The surface that the binder covers is built from helices and strands, with a hydrophobic patch on the strands and arginines and lysines on either side. It belongs to a DUF4258 domain-containing protein from Cyanophyceae. The binder is a 67-residue minibinder that meets this surface with its second and third helices and the adjoining loops. Every effect on binding described here, like every structure, is predicted by computation rather than measured.

Target sequence, possibly one domain of the protein: MSKVDFIISNHAAIEINRRNIRIEDIQQVLNSPQQIISARPGRKIYQSIVDMGGKQYLLRLIVDEENPPVLVTVYRTSKVQKYWR

Starting binder: EMERYYRRLRGMSQEEAMEVLRQILAGAALDEDAQEALGEIDAYDLPPDDPRFREAFEKIYRARFLQ

Predicted starting complex, target first:
Amino acid sequence: MSKVDFIISNHAAIEINRRNIRIEDIQQVLNSPQQIISARPGRKIYQSIVDMGGKQYLLRLIVDEENPPVLVTVYRTSKVQKYWR
Amino acid sequence: EMERYYRRLRGMSQEEAMEVLRQILAGAALDEDAQEALGEIDAYDLPPDDPRFREAFEKIYRARFLQ
Repeated sequence: MSKVDFIISNHAAIEINRRNIRIEDIQQVLNSPQQIISARPGRKIYQSIVDMGGKQYLLRLIVDEENPPVLVTVYRTSKVQKYWR
Repeated sequence: EMERYYRRLRGMSQEEAMEVLRQILAGAALDEDAQEALGEIDAYDLPPDDPRFREAFEKIYRARFLQ
């Protein structure tokens, strides 16, 4: 397991819990994202297609590239084609 | 009403408006579109006067107050 530490913002923690997003999936995307998109200087979107309950979702992590990195928020979307590069 | 609420957000700094939206979403019914919309504001730091911000605000407001 990668030892990359990251900070989960209060907002991200609330949404992870409310939406039942698995921490394992978040860590996998942070460690081995299928795509990284530059949103703005210092902020990236790490994203991967993840199977959740037999359905494919795009898990999108909004990451500030601080030291350590900060997970600003995370969400999943069934609209994979909208965001996939 | 929704329009007056939006005008209040436009009178705030971007950081304050974002925090208000986050608090509203945290109390809302689970809605993929509302969460997605806030995520896009966060990703690109959309200002309150951006049309995409207004669209996101409406989705979040409806998920919180009109369900």

Each design is made from the current lead, the best binder up to that point, and is compared with it.

## Design 1: position 42

The binder's third helix takes valine in place of Asp42, which lies against target Val72 and Thr73 and makes a backbone hydrogen bond to target Arg43. The modelled interaction gets stronger, and this design becomes the current lead. Valine keeps the same contacts. The likely gain is chemical: a small hydrocarbon side chain suits this largely nonpolar spot better than a carboxylate, which is costly to remove from water.

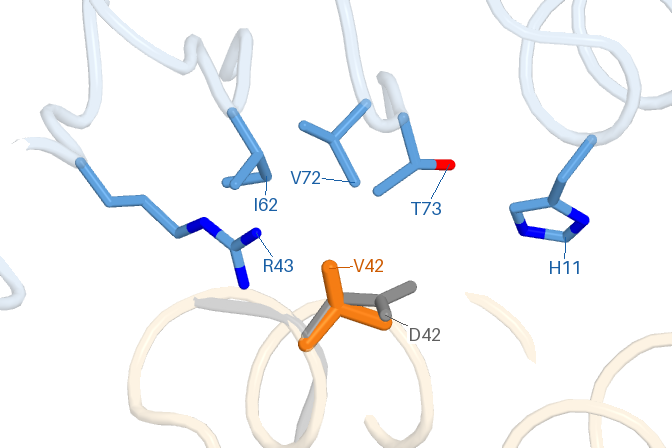
Valine (orange) in place of binder Asp42 (gray), with target residues including Arg43, Val72 and Thr73 in blue. Throughout, dashed lines are the polar contacts of just the one model drawn; the text goes by what most predictions agree on, which may be fewer bonds.

## Design 2: position 45

This design has tryptophan in place of Asp45, a binder loop residue that forms salt bridges with target Arg40 and Arg43. Computed binding goes down sharply. Tryptophan offers only a backbone hydrogen bond to Arg40, and the binder shifts, losing contacts with target His11 and Arg18. The acid probably helps hold the binder in register by pairing with the arginines.

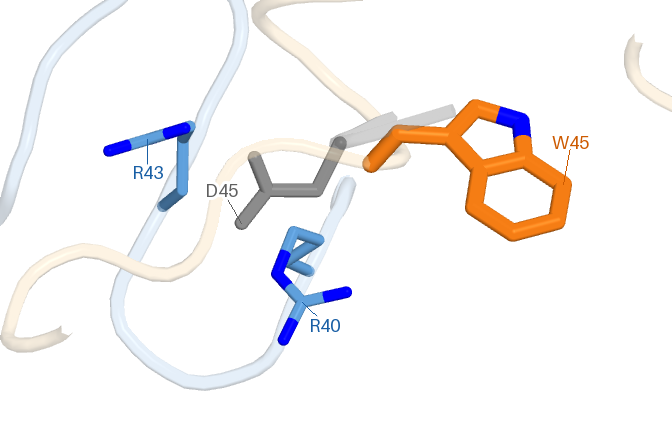
Tryptophan in place of binder Asp45, beside target Arg40 and Arg43.

## Design 3: positions 43 and 45

The binder receives tryptophan in place of Ala43, which rests on target Ile45 and Ile62, and glutamate in place of Asp45, the partner of target Arg40 and Arg43. The pair is strongly disfavored by the calculation. No reliable arrangement of the complex emerges, so new contacts cannot be assigned. Tryptophan may be too large for the alanine's space, but the longer acid could also contribute.

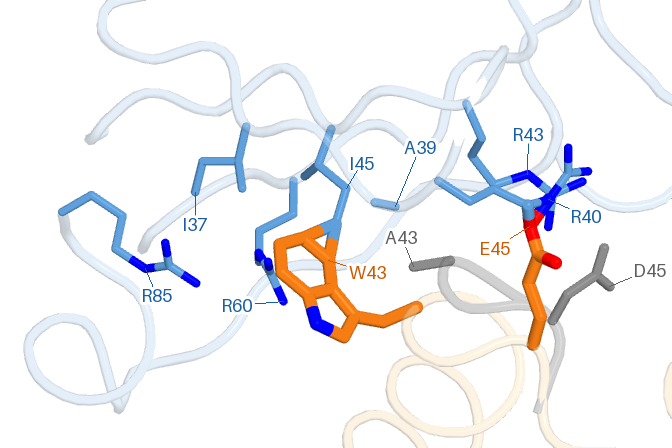
Tryptophan and glutamate in place of binder Ala43 and Asp45, with target Arg40, Arg43 and Ile45.

## Design 4: position 25

Lysine goes in place of Leu25 in the binder's second helix, where the backbone hydrogen-bonds to target Arg18. The modelled interaction gets much weaker. Lysine finds no lasting partner, and binder Ala28 and Leu30 lose contacts in the region of target Arg18 and Arg19. An added positive charge near these arginines plausibly unsettles the loop.

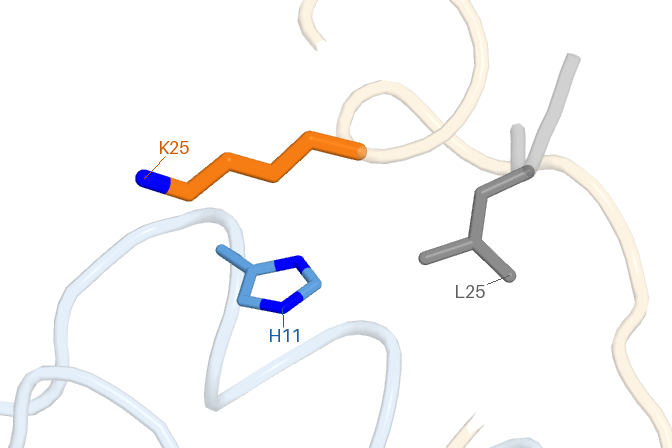
Lysine in place of binder Leu25, with target His11 and the earlier binder superimposed on the new pose.

## Design 5: positions 30 and 38

Two binder mutations come together: aspartate in place of Leu30, which leans on target Arg18 and Arg19, and phenylalanine in place of Leu38, which only grazes target His11. Computed binding goes up, and both join Val42 in the current lead. Phe38 sits against target His11 and Thr73, while Asp30 makes only marginal contact with target Arg19 and Arg76. The ring may fill space that leucine leaves open, and the acid may suit its basic surroundings, but their contributions cannot be separated.

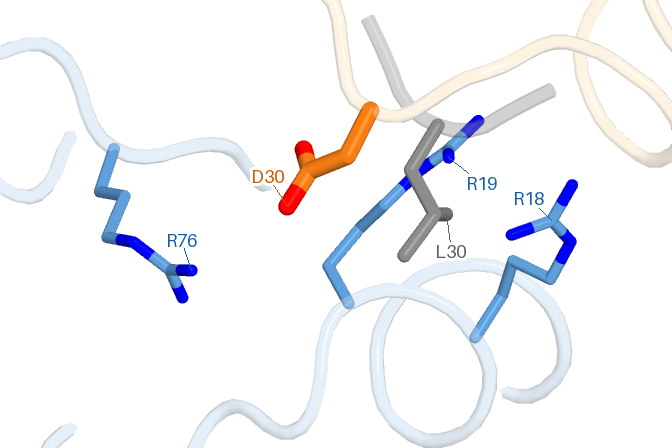
Aspartate in place of binder Leu30, with target Arg18, Arg19 and Arg76.

## Design 6: position 30

The binder loop now carries glutamate in place of Asp30, which just reaches target Arg19 and Arg76. The calculation disfavors the mutation. Glutamate forms a salt bridge with Arg19, but the main-chain hydrogen bond between binder Ala43 and target Arg40 disappears. The new charge pair may come at the expense of the fit elsewhere.

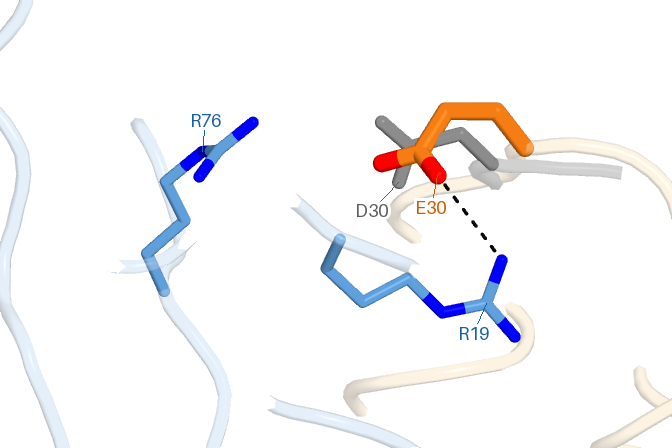
Glutamate in place of binder Asp30, near target Arg19 and Arg76.

## Design 7: position 36

Methionine stands in place of binder Glu36, which lies against target Tyr75, hydrogen-bonds to target Thr77 and Tyr83, and forms salt bridges with target Lys79 and Lys82. Computed binding goes down steeply. Methionine touches target Arg60, Tyr75, Thr77 and Tyr83 but makes none of those polar bonds. The site appears to need the carboxylate as well as a side chain long enough to reach it.

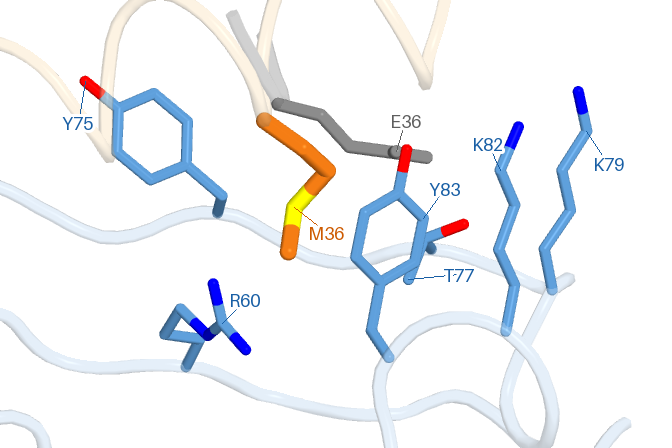
Methionine in place of binder Glu36, among target Tyr75, Thr77, Lys79, Lys82 and Tyr83.

## Design 8: positions 29 and 30

The binder loop takes serine in place of Ala29 and isoleucine in place of Asp30. The alanine lightly brushes target Arg18 and Arg19, and the aspartate target Arg19 and Arg76. The modelled interaction gets weaker. Ile30 rests against Arg19, Ser29 has no consistent partner, and binder Leu25 and Ala28 lose their backbone bonds to Arg19. Exchanging an acid for a branched hydrophobic residue may rearrange the loop, though this design alone cannot apportion the loss.

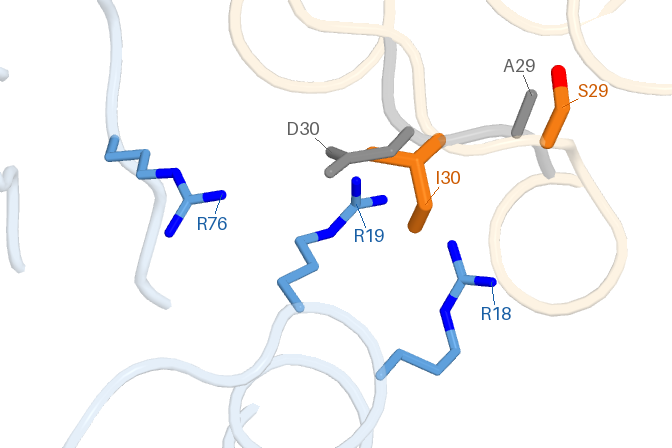
Serine and isoleucine in place of binder Ala29 and Asp30, with target Arg18, Arg19 and Arg76.

## Design 9: positions 32 and 44

This binder has histidine in place of Glu32, which touches target Thr77 and hydrogen-bonds to target Ser78, and tryptophan in place of Tyr44, which contacts target Ala39. Together they are disfavored by the calculation. Trp44 adds contact with target Arg40, whereas His32 only skims target Tyr57 and Arg76. Losing the bonds to Ser78 is a plausible cause, although a cost from the larger ring cannot be excluded.

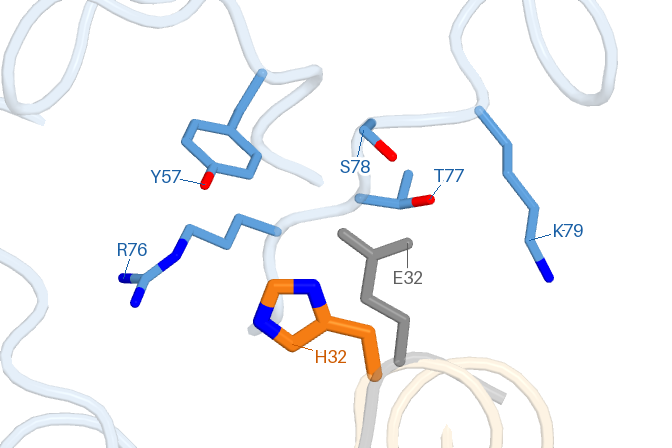
Histidine in place of binder Glu32, with target Tyr57, Arg76, Thr77 and Ser78.

## Design 10: position 25

Aspartate goes in place of binder Leu25, which in the current lead lies against target Glu15 and makes a backbone hydrogen bond to target Arg19. The modelled interaction becomes far weaker. Aspartate gains a salt bridge with target Arg18 but sits close to the negative charge of Glu15, which probably repels it. Since lysine also fares badly here, the position seems to prefer an uncharged side chain.

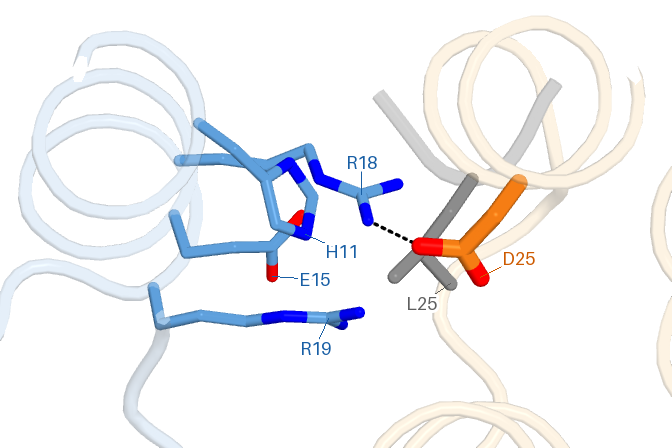
Aspartate in place of binder Leu25, beside target Glu15, Arg18 and Arg19.

## Design 11: positions 32 and 33

The binder's third helix receives histidine in place of Glu32, the hydrogen-bond partner of target Ser78, and glycine in place of Asp33, which pairs with target Lys79. Computed binding goes down by a wide margin. His32 again hardly reaches the target, and Gly33 makes no persistent contact. Removing both acids likely loosens the hold on this target loop, and glycine may also destabilize the helix.

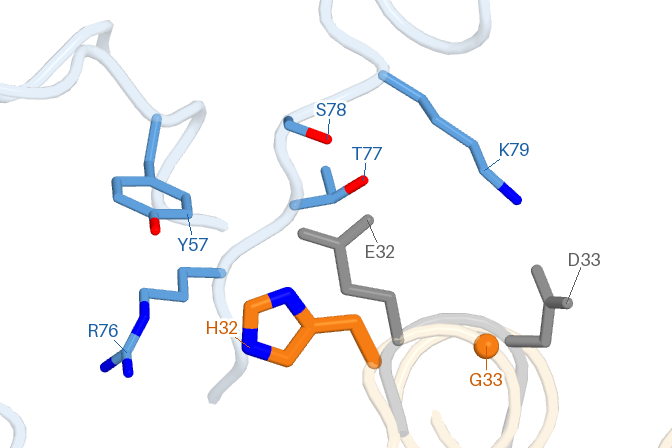
Histidine and glycine in place of binder Glu32 and Asp33, with target Arg76, Ser78 and Lys79.

## Design 12: positions 22 and 38

Here the binder has asparagine in place of Arg22 and serine in place of Phe38. Both original residues contact target His11, and the phenylalanine also meets target Thr73. The calculation strongly disfavors the combination. Asn22 still touches His11 and hydrogen-bonds to it, but Ser38 has no stable contact, and binder Glu36 parts from target Thr77. The gap left by the ring is a likely cause, though neither mutation is tested alone.

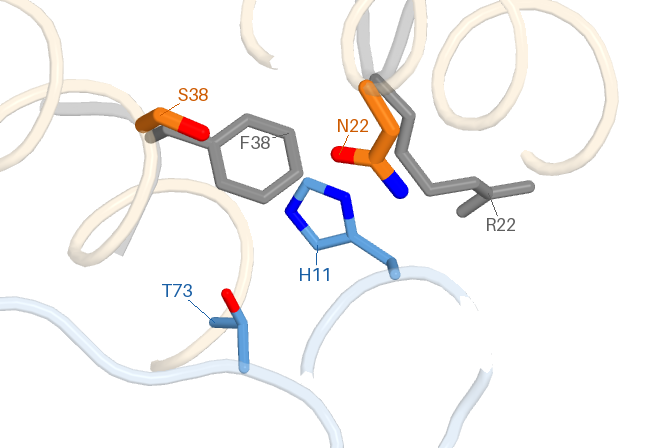
Asparagine and serine in place of binder Arg22 and Phe38, with target His11 and Thr73.

## Design 13: position 38

Tyrosine in place of binder Phe38 adds a hydroxyl to the ring that rests on target His11 and Thr73. Computed binding goes down. Tyrosine touches the same residues, so the contacts do not explain the result. One possibility is that the hydroxyl is partly buried without a hydrogen-bond partner.

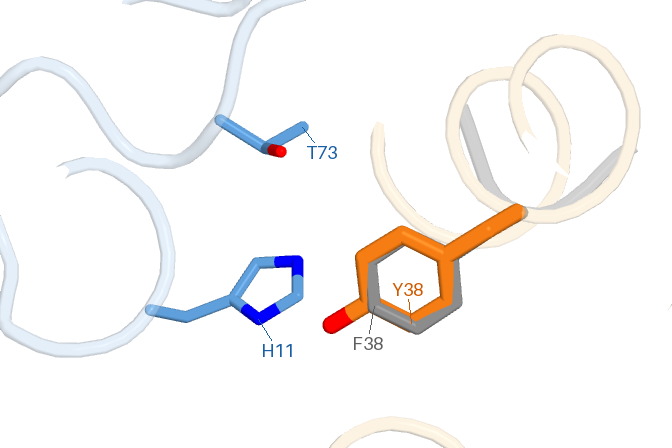
Tyrosine in place of binder Phe38, beside target His11 and Thr73.

## Design 14: positions 32 and 42

The binder takes leucine in place of Glu32, which bonds to target Ser78, and glutamate in place of Val42, which nestles against target Ile62, Val72 and Thr73. The modelled interaction gets much weaker. The binder docks differently, with Leu32 against target Arg60, Tyr75, Thr77 and Tyr83, and Glu42 near the like charge of target Glu15. A hydrophobic patch that disfavors acids would agree with design 1, but either mutation could drive the rearrangement.

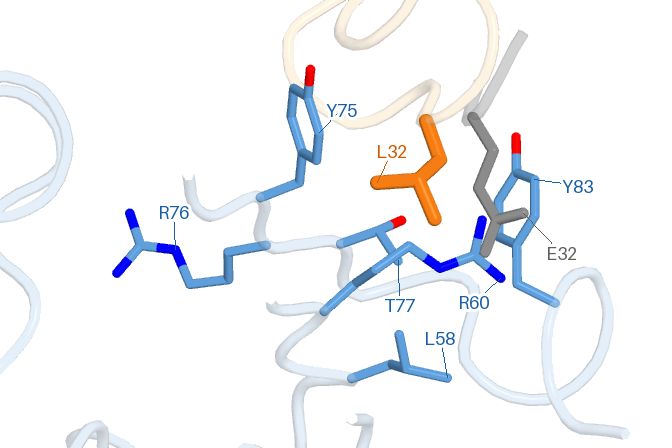
Leucine in place of binder Glu32, with target Arg60, Tyr75, Thr77 and Tyr83 and the earlier binder superimposed on the new pose.

## Design 15: positions 36 and 42

This design puts asparagine in place of binder Glu36, the partner of target Thr77, Lys79, Lys82 and Tyr83, and leucine in place of binder Val42, which contacts target Ile62, Val72 and Thr73. Computed binding falls a long way. Asn36 bonds instead to target Arg19 and the backbone of target Arg76, while Leu42 keeps Thr73 but loses Ile62 and Val72. A short, neutral amide cannot replace the salt bridges, and leucine may fit the patch less well, so both could contribute.

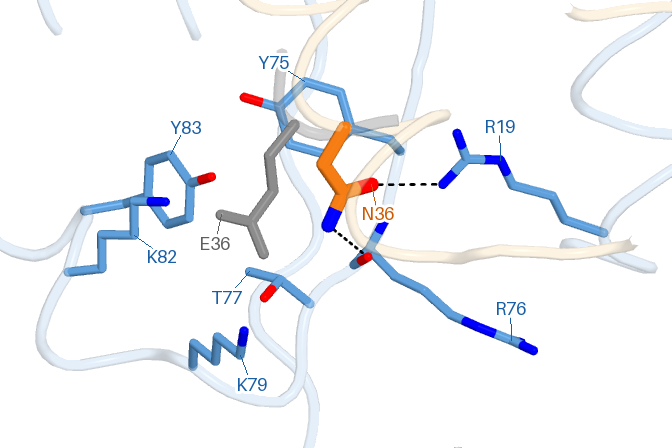
Asparagine in place of binder Glu36, with target Arg19, Arg76, Lys79, Lys82 and Tyr83.

## Design 16: positions 26 and 28

The binder carries glutamine in place of Ala26 and lysine in place of Ala28. Both alanines hydrogen-bond through their backbones to target Arg18, and Ala28 also to target Arg19. This design is heavily disfavored by the calculation. Gln26 keeps its bond and lies against target Ile14 and Arg18, but Lys28 disengages, and binder Leu25 loses its contacts. Added bulk, or positive charge beside the arginines, may push this segment out of position.

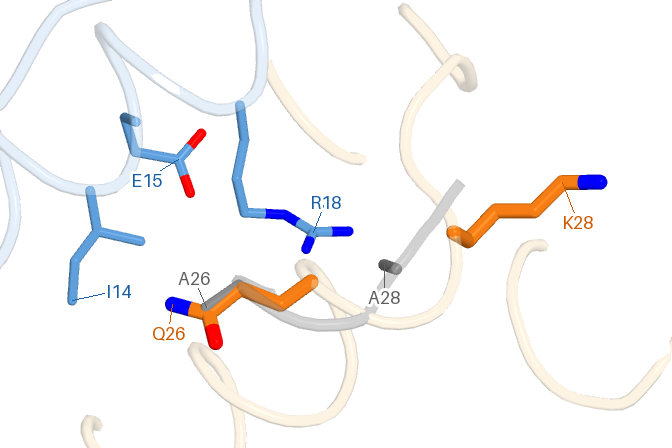
Glutamine and lysine in place of binder Ala26 and Ala28, with target Ile14, Glu15 and Arg18.

## Design 17: position 29

Serine in place of binder Ala29, a residue in faint contact with target Arg18 and Arg19, now appears alone. Computed binding is essentially unchanged, and the current lead keeps alanine. Serine makes a backbone hydrogen bond to Arg19 with no evident benefit. This tolerance suggests that the loss in design 8 comes mainly from isoleucine in place of Asp30.

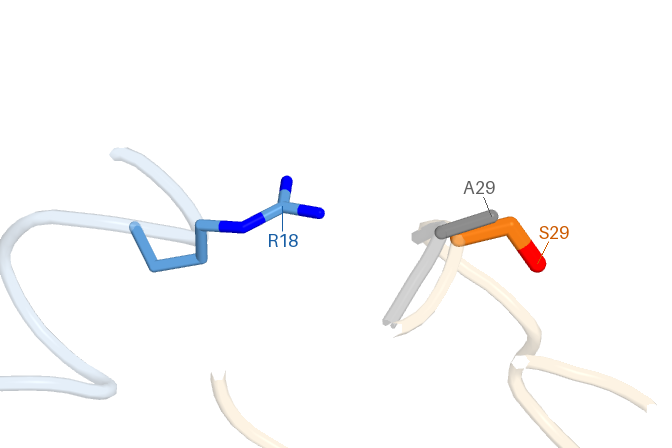
Serine in place of binder Ala29, near target Arg18.

## Design 18: position 26

The binder's second helix has glycine in place of Ala26, whose backbone bonds to target Arg18. The modelled interaction gets weaker. That bond survives, but binder Leu25 leaves target Glu15, and binder Ala28 loses its bond to target Arg19. Glycine's flexibility probably loosens the end of the helix that positions these neighbors.

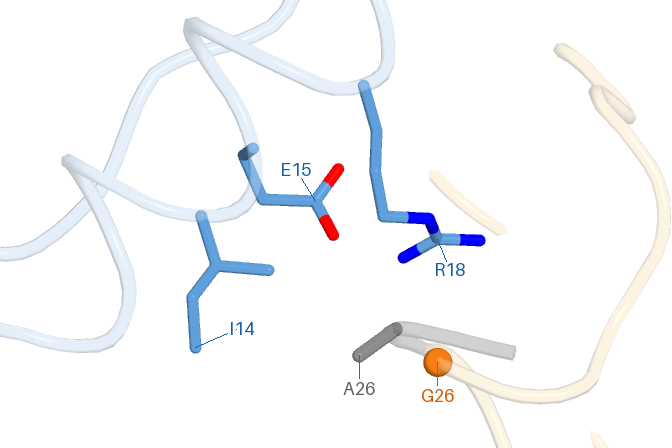
Glycine in place of binder Ala26, with target Ile14, Glu15 and Arg18.

## Design 19: position 28

The binder loop takes glycine in place of Ala28, which makes backbone hydrogen bonds to target Arg18 and Arg19. The modelled interaction stays about the same, and the mutation is not carried forward. Glycine retains the bond to Arg18 only, suggesting that the methyl group and the bond to Arg19 add little here.

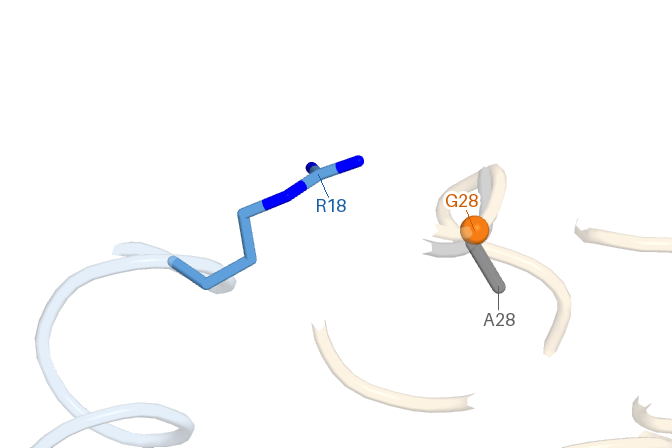
Glycine in place of binder Ala28, beside target Arg18.

## What the predictions favor

The best binder overall is design 5, with aspartate in place of Leu30, phenylalanine in place of Leu38 and valine in place of Asp42. Its computed binding is far stronger than that of the starting binder, and its interface is predicted with confidence.

Final binder: EMERYYRRLRGMSQEEAMEVLRQILAGAADDEDAQEAFGEIVAYDLPPDDPRFREAFEKIYRARFLQ

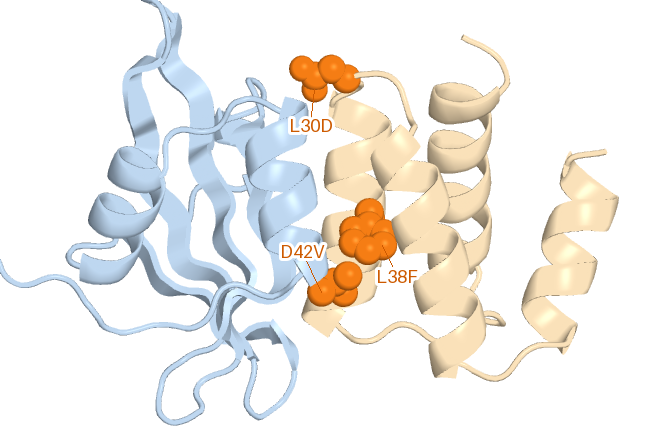
The whole final complex, with the target in pale blue, the binder in pale orange and the side chains that differ from the start as orange spheres.

The predictions favor a binder whose third helix presents a nonpolar center flanked by acids. In the center, they prefer a compact valine at binder position 42, against target Ile62, Val72 and Thr73, and phenylalanine over tyrosine at 38, against target His11 and Thr73. A small residue at 43 probably suits target Ile45 and Ile62. On the flanks, the clearest preferences are glutamate at binder position 36, for target Lys79, Lys82 and the nearby hydroxyls, and aspartate at 45, for target Arg40. Acids at 32 and 33 also appear useful against target Ser78 and Lys79, although that evidence comes from paired mutations.

Near target Arg18 and Arg19, the binder bonds mostly through its backbone. Here the calculation favors leucine at binder position 25, alanine at 26 and the short acid aspartate at 30, and it tolerates glycine at 28 or serine at 29. It argues against either charge at 25, an acid at 42, glycine in the contacting helices, and bulky replacements for the interface alanines. An added salt bridge or hydrogen bond is not enough to raise predicted binding when the surrounding contacts are lost.